The binder covers a surface where helices lie beside an N-terminal strand on its target, an archaeal type II toxin-antitoxin system toxin of the RelE/ParE family. The binder is a nanobody, with loops CDR1, CDR2 and CDR3, and residues are numbered sequentially along each chain rather than by an antibody scheme. All structures and binding effects here are computed, and none has been measured.

Target sequence: MNYEVHLSSNAYSFLKRLEKGYRTRIIGKLEMLSREPYMKDVKKIAGRKESLFRVRVGPYRILYEVLEEKKVILVIKIDKRSRVYR

Starting nanobody: QVQLVESGGGLVQAGGSLRLSCVVSGSTFVYLRMGWYRQAPGKQRELVAAIGVGGRTSYVDSVKGRFTISKDNAKKTVYLQMNSLKPEDTADYFCNLKLLSPRGLNVWGQGTQVTVSS

Modelled complex:
């Protein structure tokens, strides 16, 4: 069963500005996550949100939340390593 | 905005072949995947085949080895090559584009009928 993938406005705008090569790679990773949101190469992020994860694509990180009740992956932020965290 | 137009359906005998085409018009900047769905009378629409932006494909088990999804980025067209057709493949076939947007929208074509006679 596939999860729906929803982007925050910030993540969507960032993805639109990326060069085609990295945009394609990031979208490819999002498609893989839609099938397997808990893949071995993702990391669960410690904190208040128990369903918060991140995954790497080259120099970029994808920060996302898994909403299990609705079967949705919410992509919160896409950015370079130093910018994706607080 | 974005429109999908299917073509290539028709009447064919069992064992025959058809090639469906789906032309995307309008500007699509960011999408997750394109796919073909089918719906027989009185049944729910089901996924048949999908192709991601990076070219990864997937198929429902009943069509593996018989159907091939492909795309031509220059022509903004997605194809479904259907070989070894069976009466069970009779359905309306719909092209789908899954957009990556804050709303998570799907775009559908109007469909093309495939009828496989025994």

Every mutation is in the binder. Each mutant is made from, and compared with, the best design so far, called the parent sequence.

Problem: Gly52 in CDR2 grazes target Glu31, and Ser101 in CDR3 lightly touches target His6, Leu7 and Tyr12. What do Gly52Ala and Ser101Asp do together?

Solution: Predicted affinity is about the same, so the parent sequence stays. Alanine's methyl group packs on target Glu31, while Asp101 only brushes target Tyr12. These small shifts may be unimportant or may cancel.

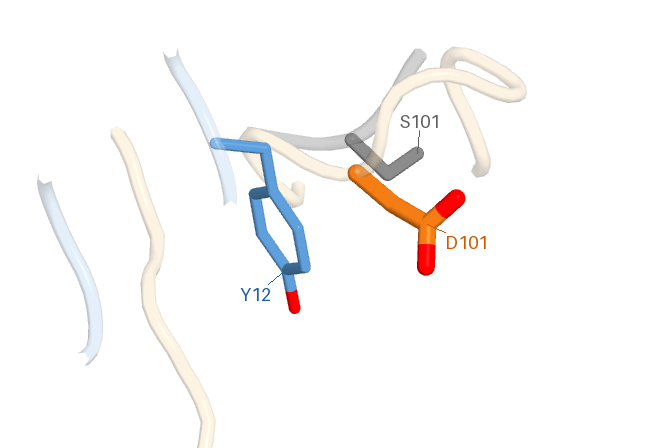
Ser101Asp beside target Tyr12, with the old side chain gray, the new one orange and target residues blue. Only one of the repeated predictions is pictured each time, with dashes for its possible hydrogen bonds; the text goes by what most predictions agree on, which may be fewer bonds.

Problem: Arg33 in CDR1 lies at the fringe of target Asn2, Glu31 and Ser34, and Ser101 skims the target's strand and Tyr12. How does a mutant with Arg33Asn and Ser101Ile fare?

Solution: It underperforms badly in silico and is dropped. No reliable binding pose emerges. Losing a positive charge near target Glu31 could matter, as could crowding the strand with a branched side chain, but the two cannot be separated.

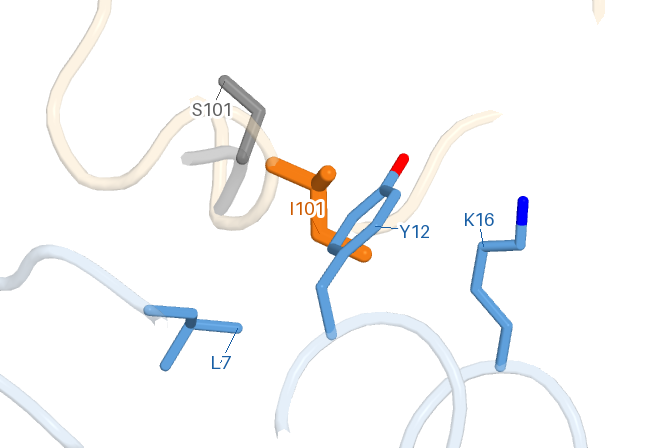
Ser101Ile drawn on the parent's pose, with target Leu7, Tyr12 and Lys16.

Problem: Leu32 in CDR1 packs against target Val5, Leu30 and Glu31, where strand meets helix, while Arg33 makes only light contact. What follows from Leu32Tyr with Arg33Tyr?

Solution: The pair is predicted to impair binding severely and is discarded. The model cannot place the nanobody with confidence. Adjacent aromatic rings may be too bulky for this spot.

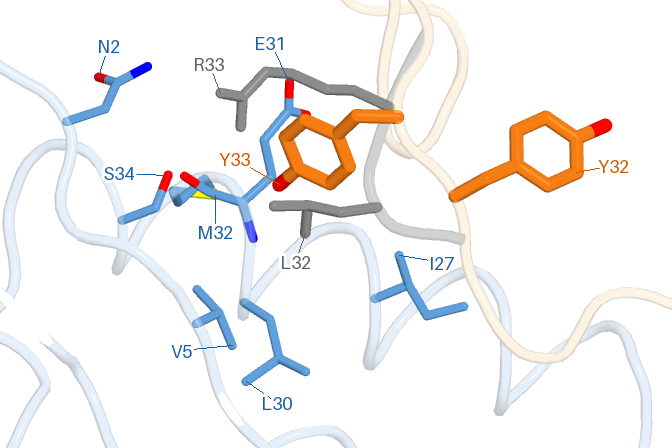
Leu32Tyr and Arg33Tyr drawn on the parent's pose, near target Val5, Leu30, Glu31 and Ser34.

Problem: Leu32Ser shrinks the side chain resting on target Val5, Leu30 and Glu31. Arg103Leu replaces a CDR3 residue that barely reaches target His6. What is the effect?

Solution: The modelled interface deteriorates sharply, and the parent sequence is kept. No dependable pose remains. A small polar serine would plausibly leave the hydrophobic patch unfilled, although Arg103Leu may contribute.

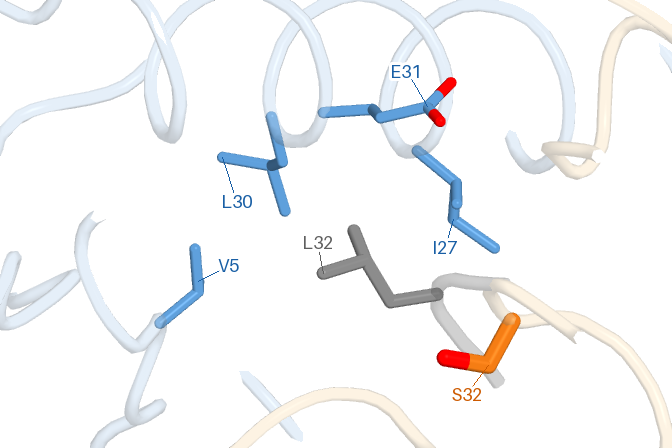
Leu32Ser drawn on the parent's pose, with target Val5, Ile27, Leu30 and Glu31.

Problem: In CDR3, Pro102 packs on target Tyr12, and Leu105 has no stable target contact. How do Pro102Leu and Leu105Arg affect the design?

Solution: Predicted affinity is far lower, and neither is retained. The pose becomes uncertain. Proline restricts the backbone, so its removal could loosen the loop as well as disturb the tyrosine contact, though this pair does not isolate that effect.

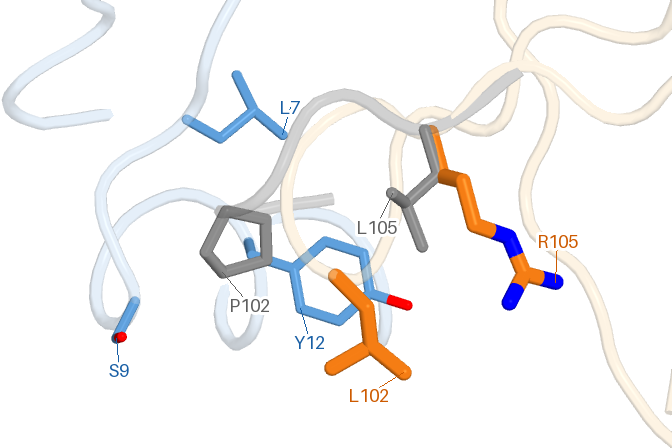
Pro102Leu and Leu105Arg drawn on the parent's pose, with target Leu7, Ser9 and Tyr12.

Problem: Gly54 in CDR2 just touches target Thr24, and Gly104 in CDR3 just touches target His6. What happens with Gly54Ala and Gly104Thr?

Solution: The mutant outperforms in silico and becomes the parent sequence. Ala54 still only grazes target Thr24, and Thr104 has no steady partner in this model, so contacts do not explain the gain. Replacing flexible glycines may steady the loops.

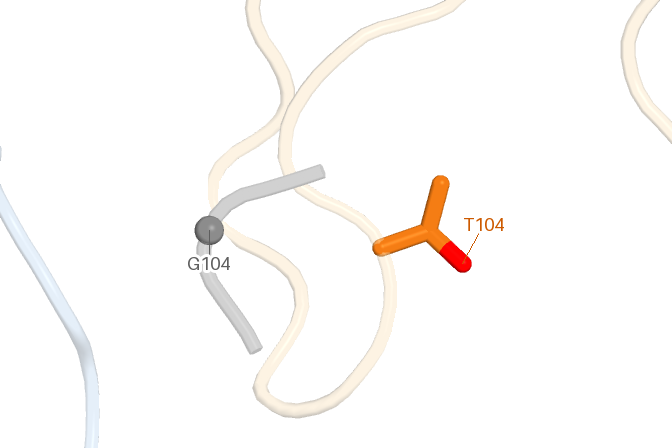
Gly104Thr with the earlier binder laid onto the mutant's pose, and no target residue close enough to draw.

Problem: Tyr31 in CDR1 brushes target Ile27, and Ser101 now brushes only target Tyr12. What comes of Tyr31Ile with Ser101Thr?

Solution: They are predicted to impair binding and are not kept. Ile31 still skims target Ile27, and Thr101 lightly touches target Leu7 and Tyr12. Binder Pro102 gains a backbone hydrogen bond with target Leu7, but binder Val30 stops packing on target Tyr12. That lost packing may outweigh the new bond.

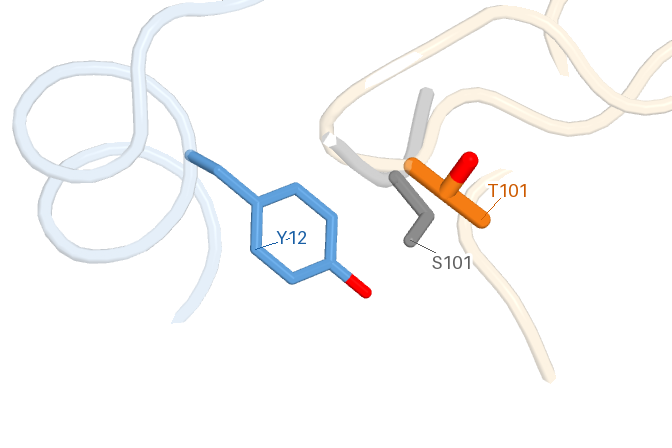
Ser101Thr beside target Tyr12.

Problem: Leu100 in CDR3 packs on target Val5, Leu7 and Ile27, next to the patch covered by binder Leu32. How does Leu32Tyr fare alongside Leu100Arg?

Solution: The modelled interface deteriorates greatly, so both leucines stay. No credible pose is found. A charge among hydrophobic side chains is probably costly, but Leu32Tyr has already appeared in an unfavorable pair and could be enough by itself.

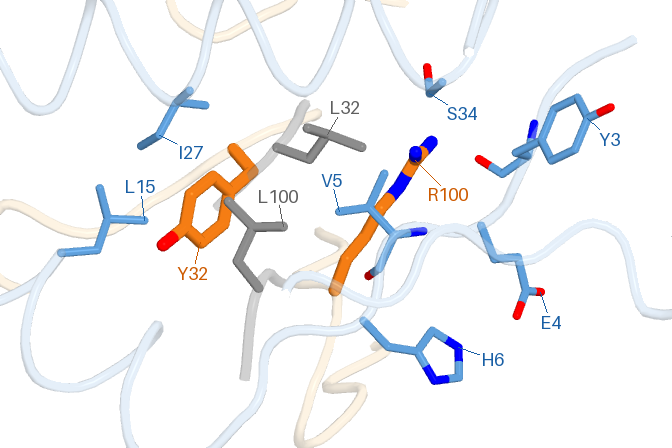
Leu32Tyr and Leu100Arg drawn on the parent's pose, near target Val5, Leu15, Ile27 and Ser34.

Problem: Tyr31 and Gly52 make only glancing contact, with target Ile27 and Glu31 respectively. What is expected from Tyr31Ala and Gly52Leu?

Solution: This mutant underperforms by a wide margin in silico and is set aside. Its placement is unreliable. Position 52 may have room for alanine but not leucine, or the Tyr31 ring may support the shape of CDR1.

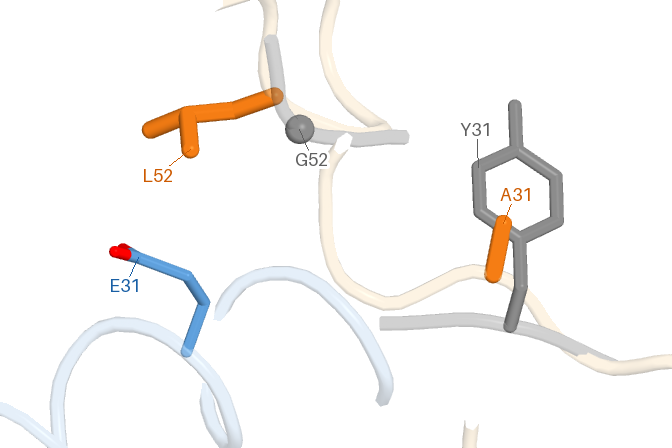
Gly52Leu and Tyr31Ala, with target Glu31.

Problem: Val30 in CDR1 packs on the target's helical residues Tyr12, Leu15 and Ile27. What does Val30Leu do alone?

Solution: Predicted affinity is higher, and the mutation joins the parent sequence. Binder Leu30 keeps target Tyr12 and Leu15 and reaches target Lys16 and Arg23, though packing on target Ile27 drops out in this model. The longer side chain probably fills the space between the helices better, meeting the hydrocarbon stems of the basic residues.

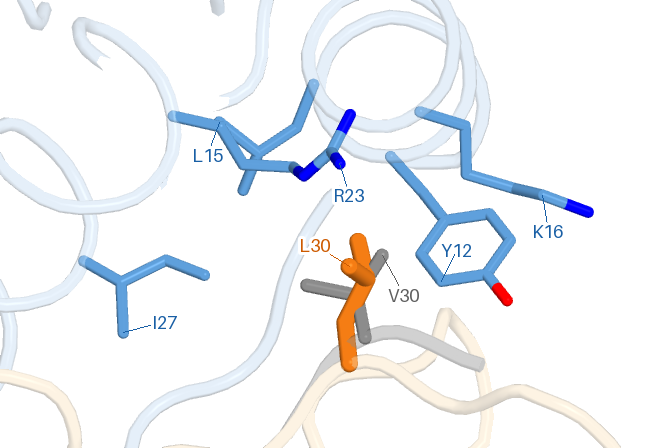
Val30Leu among target Tyr12, Leu15, Lys16, Arg23 and Ile27.

Problem: In the current parent's model, Ser101 grazes target Leu7 and Tyr12, while Thr104 packs on target His6 and hydrogen-bonds to the backbone of target Val5. What do Ser101Gly and Thr104Gln do?

Solution: The modelled interface improves, and both are carried forward. Gly101 forms a backbone-to-backbone hydrogen bond with target Leu7. Gln104 keeps the bond to target Val5 and packs on target Glu4. Elsewhere in the binder, Leu30 regains target Ile27, Arg56 makes a salt bridge with target Glu31, and Arg103 packs on target His6, while Pro102 loses its packing on target Tyr12. CDR3 seems to settle more closely along the strand, though neither mutation can be credited alone.

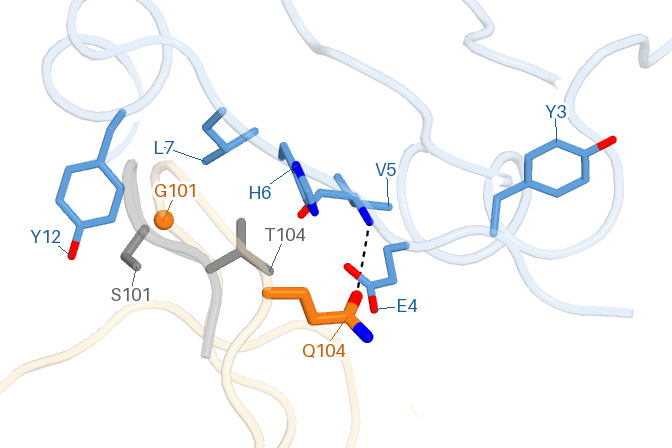
Thr104Gln and Ser101Gly beside target Tyr3 to Leu7 and Tyr12.

Problem: Leu32 still rests on target Val5, Leu30 and Glu31. What is the result of Leu32His by itself?

Solution: It is predicted to impair binding heavily, and leucine stays. His32 packs only on target Glu31, and binder Arg33 loses its packing on that glutamate. A flat, polar ring apparently cannot replace leucine against target Val5 and Leu30. This single mutation suggests that position 32 also contributed to the earlier losses with tyrosine and serine.

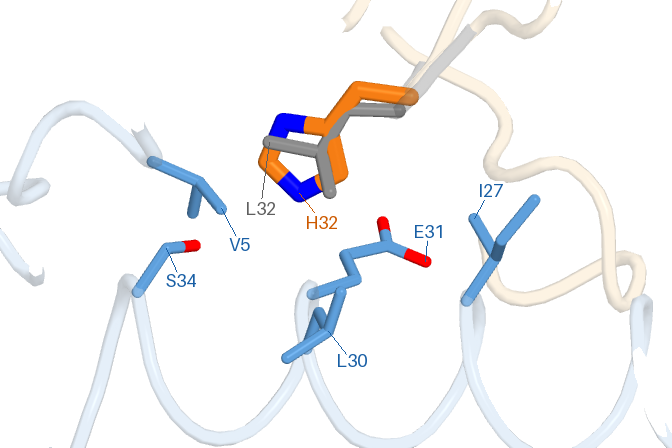
Leu32His with target Val5, Ile27, Leu30, Glu31 and Ser34.

Problem: Arg33 now packs and forms a salt bridge with target Glu31 and hydrogen-bonds to target Ser34, but lies near the like-charged target Arg35. Arg103 packs on target His6. What do Arg33Ser and Arg103Ile change?

Solution: The mutant performs about equally in silico, leaving the parent sequence in place. Ser33 barely reaches target Glu31, and Ile103 keeps the packing on target His6. Binder Phe29 picks up target Lys16, binder Leu30 trades that lysine for target Arg23, and binder Gln104 gains a backbone hydrogen bond to target His6. These gains and relief from charge repulsion may offset the lost salt bridge.

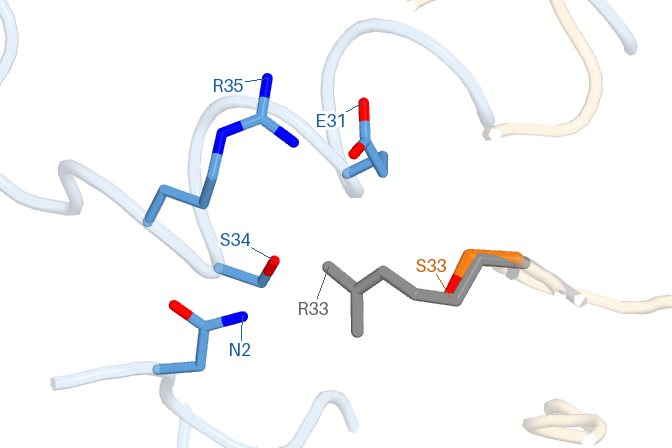
Arg33Ser near target Asn2, Glu31, Ser34 and Arg35.

Problem: Leu105 makes no lasting contact with the target. What does Leu105Arg do without a partner mutation?

Solution: Predicted affinity is essentially unchanged, and the mutation is not adopted. Arg105 also finds no steady partner. This points to Pro102Leu as the likelier cause of the loss when the two were paired, although the parent sequence has since changed.

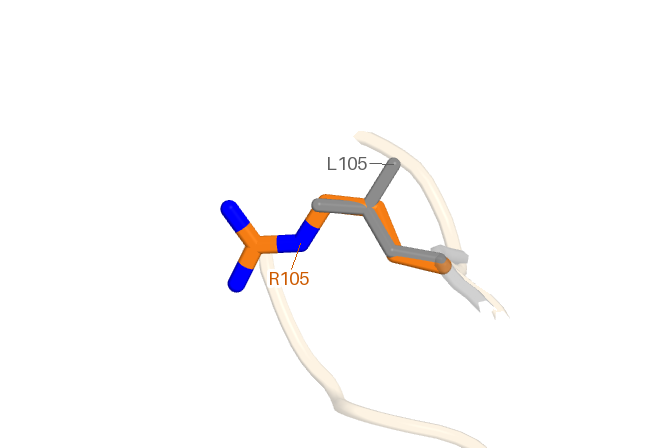
Leu105Arg, with no target residue close enough to draw.

Problem: Leu32 covers target Val5, Leu30 and Glu31, and Ser58 in CDR2 grazes target Arg35. How does Leu32Arg with Ser58Asp perform?

Solution: The modelled interface deteriorates drastically, and the mutant is rejected. No trustworthy pose results, even though each new charge has an opposite charge nearby on the target. As with the other replacements of Leu32, the likely cost is lost hydrophobic fit. The effect of Ser58Asp alone is unknown.

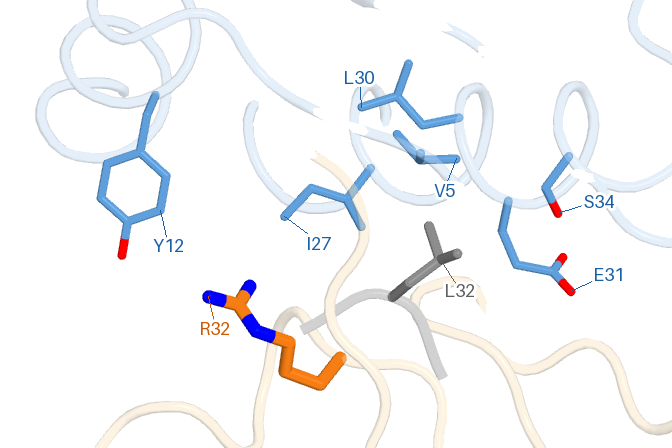
Leu32Arg drawn on the parent's pose, near target Val5, Ile27, Leu30 and Glu31.

Problem: Neither Thr28 nor Phe29 in CDR1 holds a steady target contact. What follows from Thr28Val and Phe29Asp?

Solution: Little effect on binding is predicted, so the parent sequence stands. Val28 remains out of contact. Asp29 hydrogen-bonds to target Tyr12 and both packs and forms a salt bridge with target Lys16. However, binder Leu30 loses target Ile27, and binder Arg56 loses its salt bridge with target Glu31. Gains at one edge seem to be paid for elsewhere.

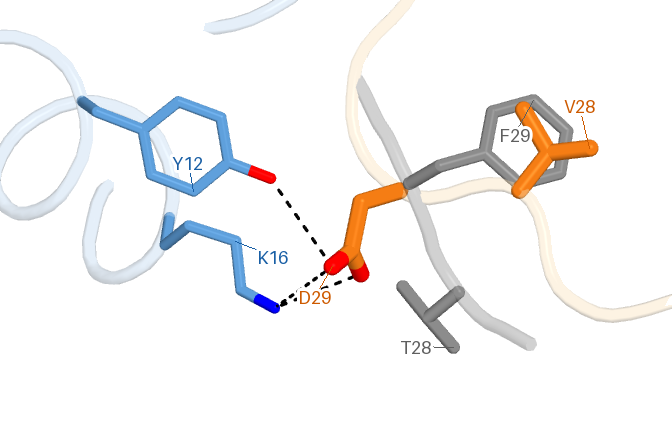
Phe29Asp and Thr28Val, with target Tyr12 and Lys16.

Problem: Arg33 engages target Glu31 and Ser34, and Arg103 lies against target His6. What happens with Arg33Ala and Arg103Pro?

Solution: Predicted affinity is much lower, and both arginines stay. Ala33 merely brushes target Ile27 and Glu31, and Pro103 has no stable contact. Binder Pro102 regains target Tyr12, but binder Gly101 loses its backbone bond with target Leu7. Since serine at 33 was tolerated alongside Ile103, distortion of CDR3 by a second consecutive proline is a plausible, unproven cause.

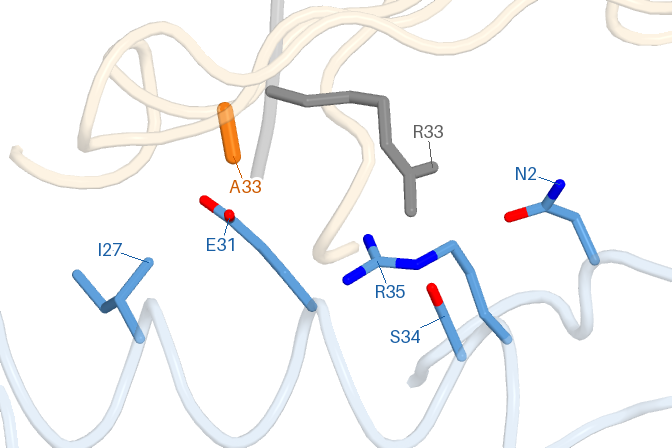
Arg33Ala near target Asn2, Ile27, Glu31, Ser34 and Arg35.

Problem: Leu99 in CDR3 has no steady contact with the target. What does Leu99Ile do?

Solution: The modelled interface is about as good as before, and the parent sequence is retained. Ile99 also stays clear of the target, so this conservative swap probably has little to alter.

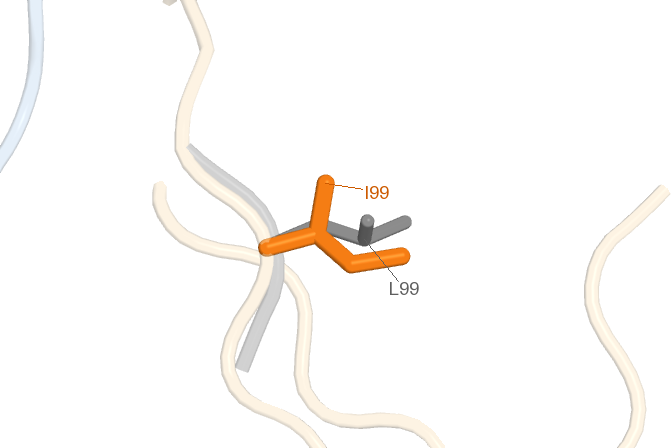
Leu99Ile, with no target residue close enough to draw.

The best design overall differs from the start by Val30Leu, Gly54Ala, Ser101Gly and Gly104Gln, the last reached through threonine. It far outperforms the starting nanobody in silico, and its interface is predicted with confidence.

Final nanobody: QVQLVESGGGLVQAGGSLRLSCVVSGSTFLYLRMGWYRQAPGKQRELVAAIGVAGRTSYVDSVKGRFTISKDNAKKTVYLQMNSLKPEDTADYFCNLKLLGPRQLNVWGQGTQVTVSS

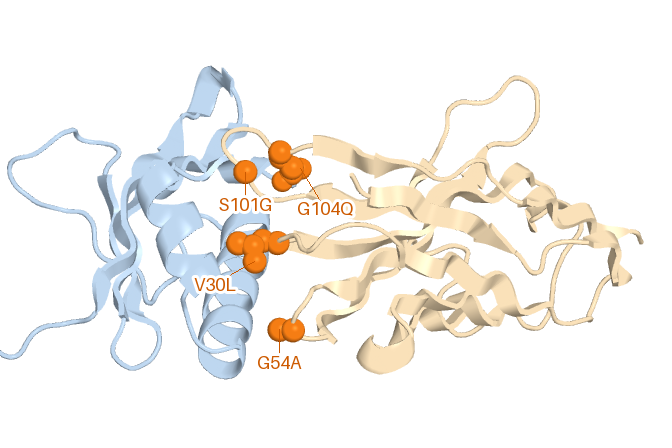
The final complex, with the target pale blue, the binder pale orange and side chains that differ from the start as orange spheres.

Against this target, the predictions favor an aliphatic core. Binder Leu32 covers target Val5, Leu30 and Glu31, and every mutant that replaces it fares far worse. Leucine is preferred to valine at binder position 30, against target Tyr12, Leu15, Lys16 and Ile27. Binder Val53 and Leu100 also pack on target Ile27, with Leu100 reaching target Val5.

Along the target's strand, the models favor binder Gly101 together with Gln104, bonding to the backbone of target Leu7 and Val5. Arginine or isoleucine at binder position 103 can cover target His6. Binder Arg33 and Arg56 pair with target Glu31, although the Arg33 salt bridge appears replaceable in some contexts.

The predictions argue most clearly against polar, charged or aromatic residues at binder position 32. On weaker evidence from paired mutations, they also discourage a charge at 100, bulk at 52, branched side chains at 101, proline at 103, and replacing Tyr31 or Pro102.